# Fitting a nanobody to a helical face of Der

A protein surface that mixes charged, polar and nonpolar groups poses a chemical problem. Covering its hydrocarbon releases water, which favors association, but burying a charge without a partner is costly. The target here, the KH-like domain of the GTPase Der from Marinobacter nauticus, presents such a mixture on its helices, and the binder is a nanobody (VHH).

Target sequence: SKWPTNRLTAILQDAVAQHQPPMVHGRRIKLRYAHQGGSNPPVVVVHGNQVDSLPGAYKRYLENTFRKVLKVVGAPIRFEFKSGE

Starting nanobody: QVQLVESGGGLVQPGGSLRLSCAASGFTISDYSMSWVRQAPGEGFEWVSSILILGATLDGDSAKGRFTTSRDDAKNTLYLQMSNLQPEDTGVYYCATSKYIDGRFVFYSWGQGTQVTVSS

Predicted structure:
Amino acid sequence: SKWPTNRLTAILQDAVAQHQPPMVHGRRIKLRYAHQGGSNPPVVVVHGNQVDSLPGAYKRYLENTFRKVLKVVGAPIRFEFKSGE
Amino acid sequence: QVQLVESGGGLVQPGGSLRLSCAASGFTISDYSMSWVRQAPGEGFEWVSSILILGATLDGDSAKGRFTTSRDDAKNTLYLQMSNLQPEDTGVYYCATSKYIDGRFVFYSWGQGTQVTVSS
Repeated sequence: SKWPTNRLTAILQDAVAQHQPPMVHGRRIKLRYAHQGGSNPPVVVVHGNQVDSLPGAYKRYLENTFRKVLKVVGAPIRFEFKSGE
Repeated sequence: QVQLVESGGGLVQPGGSLRLSCAASGFTISDYSMSWVRQAPGEGFEWVSSILILGATLDGDSAKGRFTTSRDDAKNTLYLQMSNLQPEDTGVYYCATSKYIDGRFVFYSWGQGTQVTVSS
């Protein structure tokens, strides 16, 4: 496989360190981990609480961070955001 | 075989400068978030600064405006440039691999540390 879970999660943790996710309905959205969900195209799956409530701008920030670190340019990589329940 | 070795500490007068180095072996330093942490005599550990995988830096309160963290990927080495040192900066300075968890850095692989002494 191309990307192990611990690497993708480290990238996510760095993205959060640089720019925290917002508060939504009085609670901070918590991003827990990321893993690869597929390979043709590659899919990065981000898990957390309330991730469906992330603003589009924050989702784009995360996606751009992953693209830069993984050295992927263009649209060969897809992203999914899944809440814990 | 993962190893971090700090160097560059020493005795300096107040207002002086030092550059600390942290040579890494057994892993690629740019694959990790890296941090400087210090421990003053009789005190706990204090986060000083971090450099993220893409090169952005985050500084603790004690480092802002005075210390600069950088990384030389070709030499697999982390640096801390310290300026305007004061006696309160005296302590052992460590480099560590780090992760950002629940609003703070958590440190994993540590070096042995290098002593910085600022004498008035």

All structures and outcomes here are in silico predictions from a model's assessment of the interface, and none has been measured. Numbering runs sequentially along each chain and follows no antibody scheme.

At the start, the binder's CDR2 loop sets L52, I53, L54 and L58 against a patch formed by target D14, A17, Q18, K68 and V69. In CDR3, Y100 rests on target V16 and A17 and hydrogen bonds to Q20, while D102 forms a salt bridge with target K30. Each mutant is made from, and compared with, the best design so far, called the reference. Edits always refer to binder residues.

## Mutant 1: L52R

With L52R, the nanobody is far less likely to bind, by the model. The leucine lies against target D14, A17 and Q18, whereas the mutant has no reliable docking arrangement. Arginine might seem a natural partner for D14, but its length and charge probably suit this close packing site poorly.

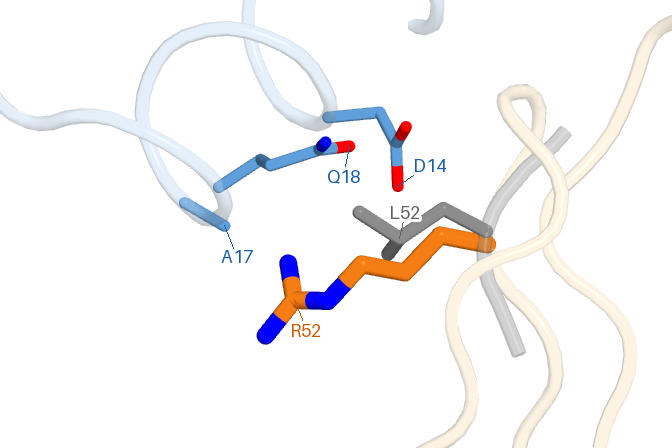
The L52R edit beside target D14, A17 and Q18, with the old side chain in gray, the new one in orange and target residues in blue. These views use one predicted model apiece and draw its polar contacts as dashes; only those that persist from model to model count as bonds in the text.

## Mutant 2: Y100W, D102F and V106I

The model rates this CDR3 triple mutant less likely to bind. W100 keeps the tyrosine's contacts with target V16 and A17 and reaches Q13, but gives up the hydrogen bond to Q20. F102 leans on target K30 where aspartate formed a salt bridge, and neither residue at 106 touches the target consistently. The lost polar interactions may outweigh the added packing, although the edits cannot be judged separately.

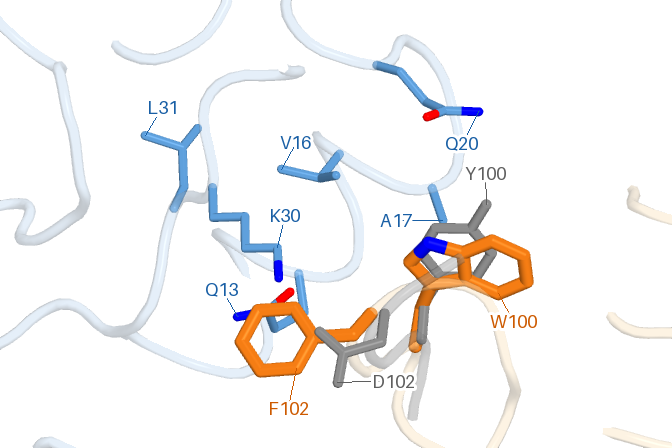
Y100W and D102F with target Q13, V16, A17, Q20, K30 and L31.

## Mutant 3: L58I

L58I leaves the predicted likelihood of binding about the same. Both isomers cover target A17, whose methyl group seems content with either arrangement of hydrocarbon. The starting design remains the reference.

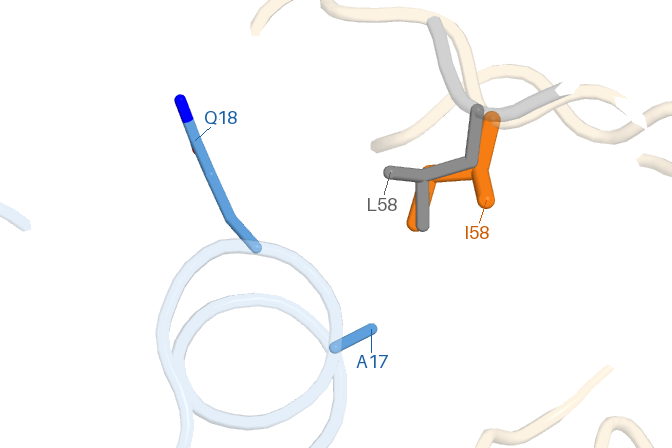
L58I beside target A17 and Q18.

## Mutant 4: F105I

Binding becomes far less likely, by the model, with F105I in CDR3. The phenylalanine only grazes target A17, yet the mutant cannot be placed on the target with confidence. Contacts do not explain so large an effect; the ring may support the shape of the loop.

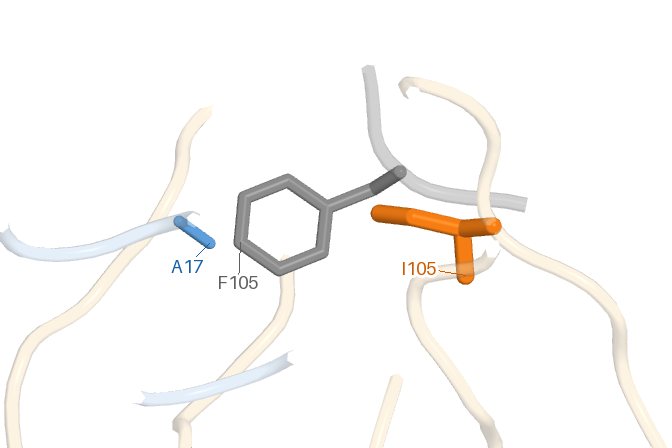
F105I near target A17.

## Mutant 5: L52N

The L52N mutant is predicted to be much less likely to bind. Leucine's packing against target D14, A17 and Q18 gives way to an uncertain pose. Asparagine is close to leucine in size but polar, which suggests that this position needs a nonpolar surface even though some of its neighbors can hydrogen bond.

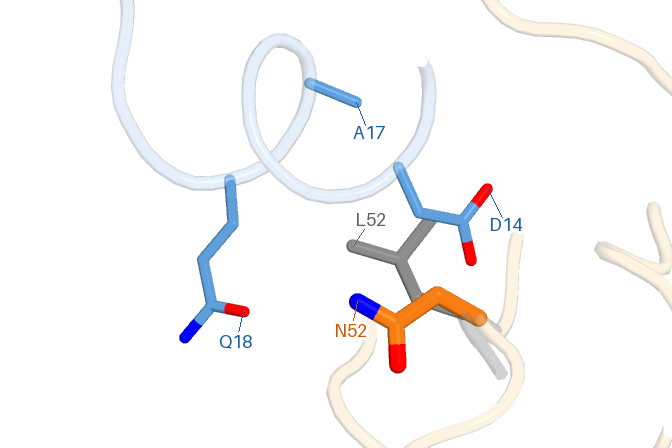
L52N laid onto the reference pose, with target D14, A17 and Q18.

## Mutant 6: L54F, Y100W and D102F

Together, L54F, Y100W and D102F make the nanobody more likely to bind, by the model. L54 touches only target K68 and V69. F54 keeps these, extends to D14, A15, Q18 and T65, and adds a backbone hydrogen bond to K68, so it spans the neighboring helices. W100 again trades target Q20 for Q13, and F102 has no lasting contact. Nearby, binder I53 gains target A10, while binder L52 loses A17.

Because the same CDR3 pair appears in the weaker-ranked mutant 2, L54F is a plausible source of the gain. That mutant also carries V106I, however, so the comparison isolates no single edit. All three edits pass into the new reference.

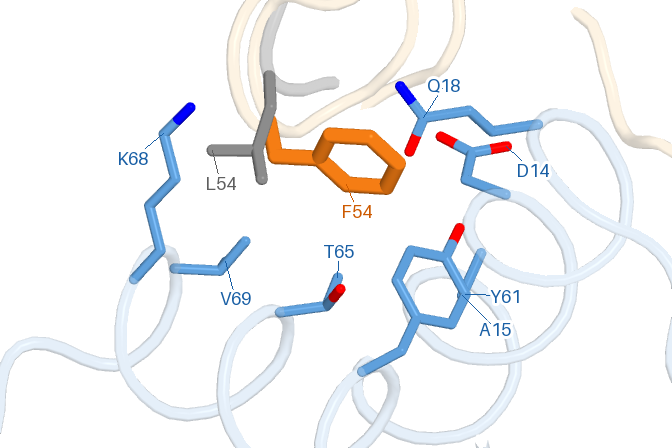
L54F among target D14, A15, Q18, Y61, T65, K68 and V69.

## Mutant 7: F54M

F54M raises the predicted likelihood of binding further. Methionine keeps target D14, T65 and the backbone hydrogen bond to K68, but lets go of A15, Q18 and V69. Meanwhile, binder L52 regains target A17, and binder A56 settles against Q18. A flexible nonpolar chain may let the whole loop seat better than a rigid ring does, even while touching less itself. This mutant becomes the reference, carrying M54, W100 and F102.

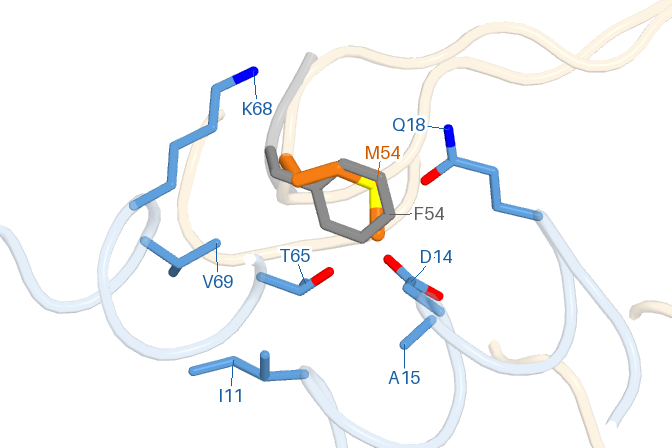
F54M among target I11, D14, A15, Q18, T65, K68 and V69.

## Mutant 8: K99R

By the model, K99R in CDR3 is about as likely to bind as the reference. Lysine just brushes target Q13, whereas arginine hydrogen bonds to N6 and Q13. Such bonds may do little more than replace those the same groups make with water. The reference keeps K99.

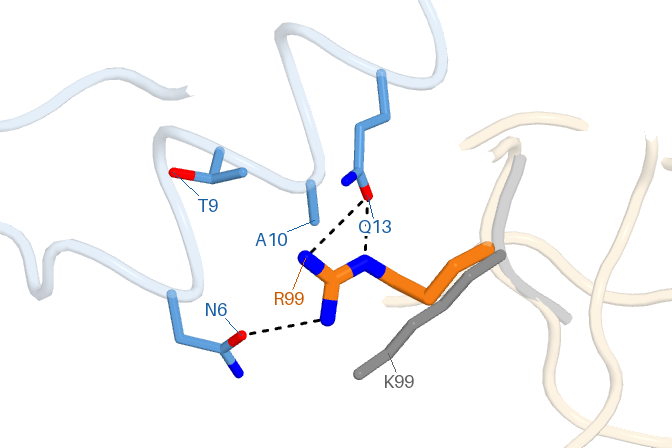
K99R near target N6, T9, A10 and Q13.

## Mutant 9: I53N

I53N makes binding far less likely in the prediction. The isoleucine nestles among target A10, I11, D14 and V69, with its backbone hydrogen bonded to D14; with asparagine, no dependable pose emerges. An amide probably pays to shed its water in this largely nonpolar niche and gains little in return.

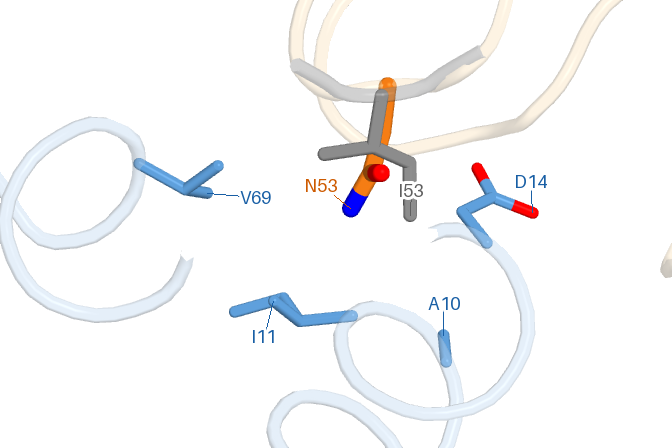
I53N laid onto the reference pose, with target A10, I11, D14 and V69.

## Mutant 10: W100K

The model finds W100K much less likely to bind. Tryptophan covers target Q13, V16 and A17, while lysine retains only A17. A thin, charged chain seems unable to replace the broad face that either tryptophan or the original tyrosine lays on this helix.

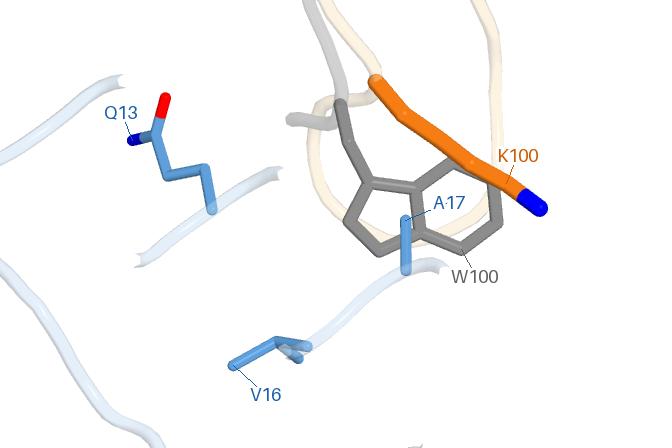
W100K beside target Q13, V16 and A17.

## Mutant 11: L52F

With L52F, the computed likelihood of binding falls steeply. The leucine's fit against target D14, A17 and Q18 is replaced by no well-defined complex. Phenylalanine is also nonpolar, so hydrophobicity alone appears insufficient. Taken with the arginine and asparagine results, this points to a site that selects for both shape and chemistry.

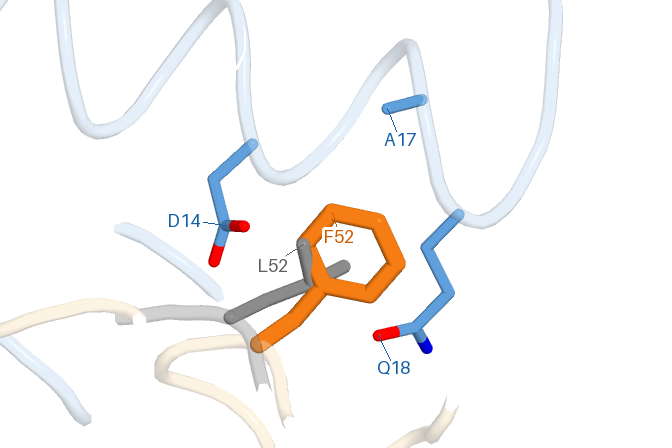
L52F beside target D14, A17 and Q18.

## Mutant 12: L52R

Made in the current reference, L52R is again far less likely to bind, by the model. As in mutant 1, removing the leucine from target D14, A17 and Q18 leaves the docking unresolved. The edits acquired at 54, 100 and 102 apparently do not make room for a long cation here.

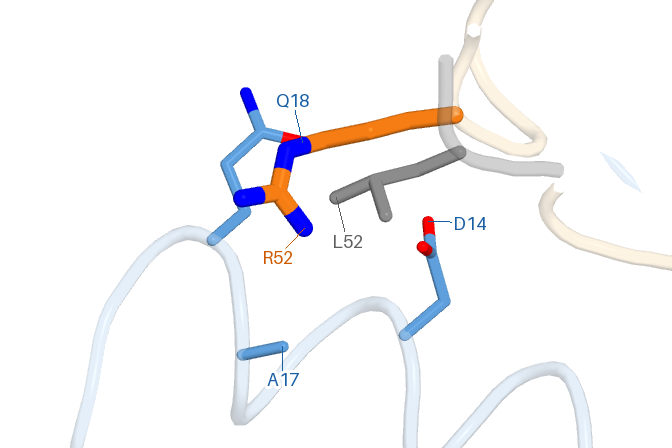
L52R in the current reference, with target D14, A17 and Q18.

## Mutant 13: L58T

L58T yields a nanobody that the model considers much less likely to bind. Leucine covers target A17, but the threonine mutant finds no convincing pose. Since isoleucine is tolerated, branching near the backbone is an unlikely cause. Threonine's shorter reach and hydroxyl group are better candidates.

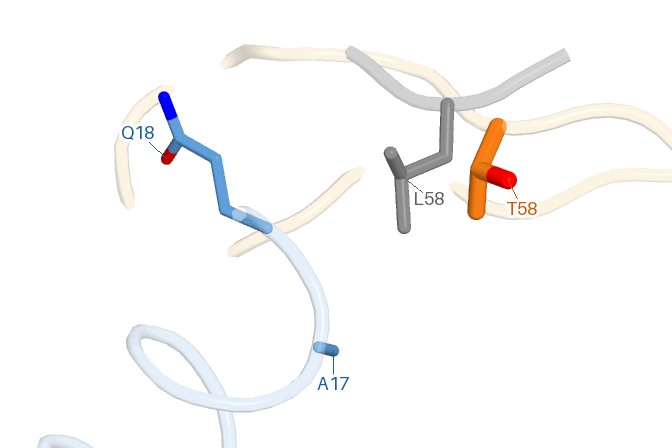
L58T beside target A17 and Q18.

## Mutant 14: L52H, M54Y and L58H

This CDR2 triple mutant is far less likely to bind, according to the model. In the reference, L52 and L58 share target A17, and M54 meets D14, T65 and K68. With rings bearing polar groups at all three positions, the placement becomes uncertain. The result agrees with the sensitivity of 52 and 58, but says little about tyrosine at 54 alone.

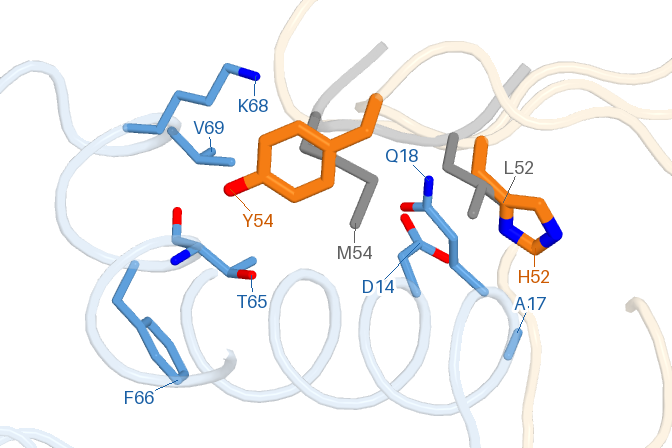
M54Y and L52H with target D14, A17, Q18, T65, F66, K68 and V69.

## Mutant 15: S33N, I53T and L58K

Combining S33N, I53T and L58K sharply lowers the predicted likelihood of binding. S33, in CDR1, lies at the fringe of target D14, I53 fills the niche beside I11 and V69, and L58 covers A17. The mutant has no trustworthy pose. Losing hydrocarbon at 53 and 58 is a reasonable explanation, though no one edit can be blamed.

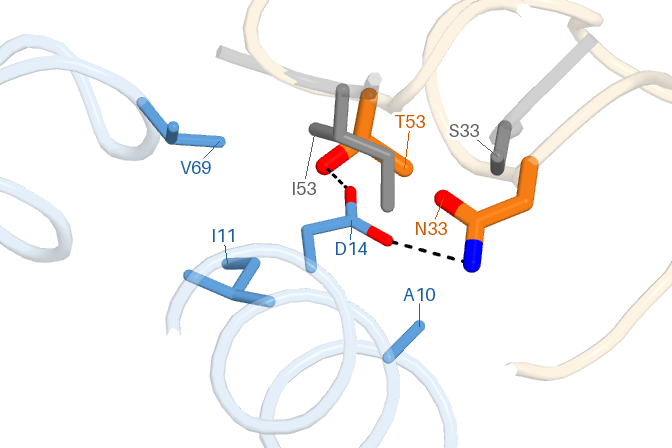
I53T and S33N with target A10, I11, D14 and V69.

## Mutant 16: S33P

S33P alone is far less likely to bind, by the model. Serine makes only glancing contact with target D14, so the loss of a clear pose is hard to explain from contacts. Proline restricts the backbone and removes its amide hydrogen, which may distort the binder beside the interface.

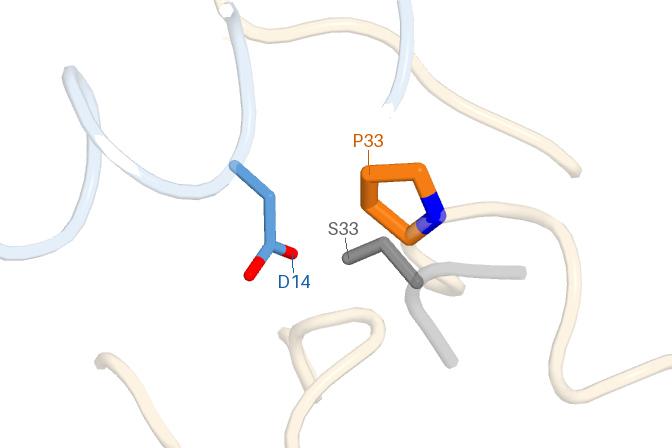
S33P near target D14.

## Mutant 17: L58Y

The model judges binding much less likely with L58Y. Where leucine rests on target A17, tyrosine leaves the complex poorly defined. With isoleucine accepted and both threonine and tyrosine disfavored, the position appears to need a medium-sized aliphatic side chain.

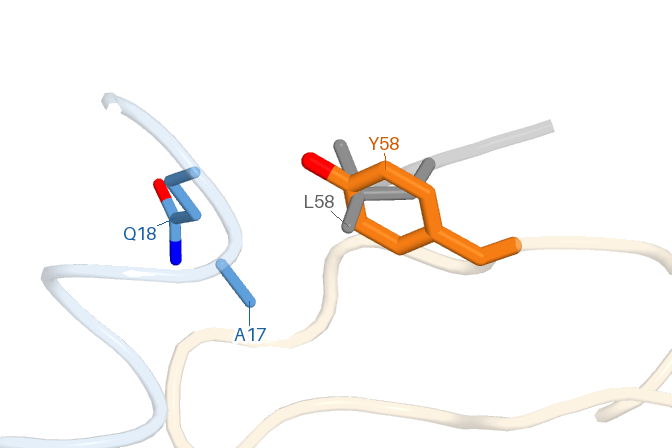
L58Y beside target A17 and Q18.

## Mutant 18: S33R, I53F and A56S

With S33R, I53F and A56S, the nanobody is far less likely to bind, by the model. The local contacts nevertheless look attractive. R33 turns a marginal contact with target D14 into a salt bridge, F53 preserves the isoleucine's contacts, and S56 hydrogen bonds to target Q18 where alanine only packed.

Elsewhere, binder M54 gains target A15 and Q18, and binder W100 gains T9. However, binder L52 and L58 both lose target A17, and W100 loses V16. The edits may together shift the nanobody off this nonpolar patch, at a cost that the new polar bonds do not repay.

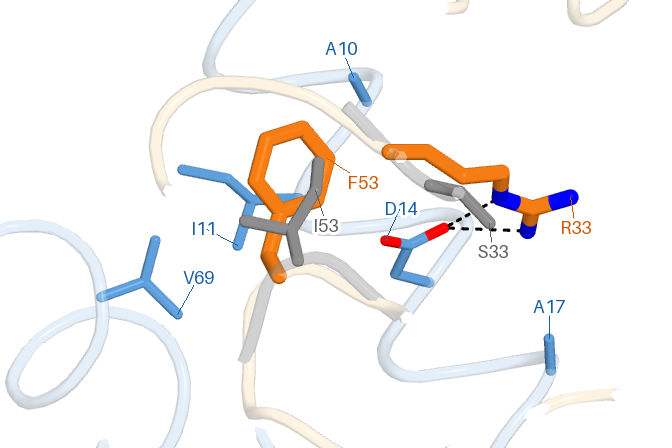
I53F and S33R with target A10, I11, D14, A17 and V69.

## The final design

The best design overall is mutant 7, which differs from the start by L54M, Y100W and D102F. By the model, it is far more likely to bind than the starting nanobody, and its interface is predicted with confidence.

Final nanobody: QVQLVESGGGLVQPGGSLRLSCAASGFTISDYSMSWVRQAPGEGFEWVSSILIMGATLDGDSAKGRFTTSRDDAKNTLYLQMSNLQPEDTGVYYCATSKWIFGRFVFYSWGQGTQVTVSS

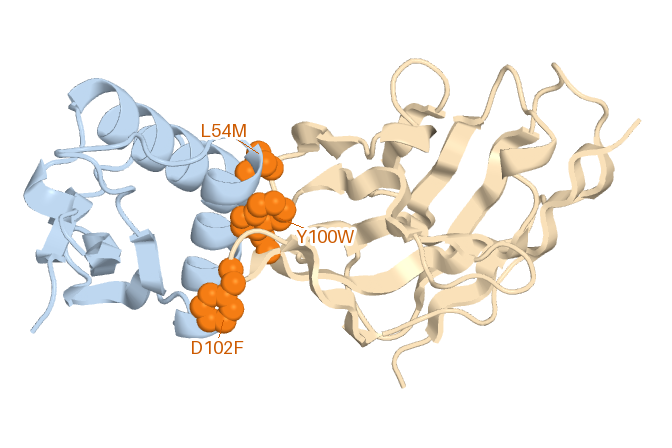
The final complex, with the target in pale blue, the binder in pale orange and the side chains that differ from the start as orange spheres.

## What this target wants

The predictions favor a closely fitted, nonpolar CDR2 against the target's helices. Binder position 52 prefers leucine over target D14, A17 and Q18. Position 53 suits isoleucine beside A10, I11 and V69, with its backbone bonded to D14. At 54, methionine is favored over phenylalanine, meeting T65 and keeping a backbone bond to K68. A56 rests on Q18, and 58 takes leucine or isoleucine over A17. In CDR3, position 100 calls for a broad aromatic face on V16 and A17, though tryptophan's advantage over tyrosine is not established, nor is any benefit from F102.

The model argues against polar, charged or bulky replacements at 52 and 58, asparagine at 53, lysine at 100, proline at 33 and isoleucine in place of F105. Added hydrogen bonds and salt bridges bring no predicted gain in themselves, so the priority is to keep target A17 and its neighbors covered by side chains of the right shape.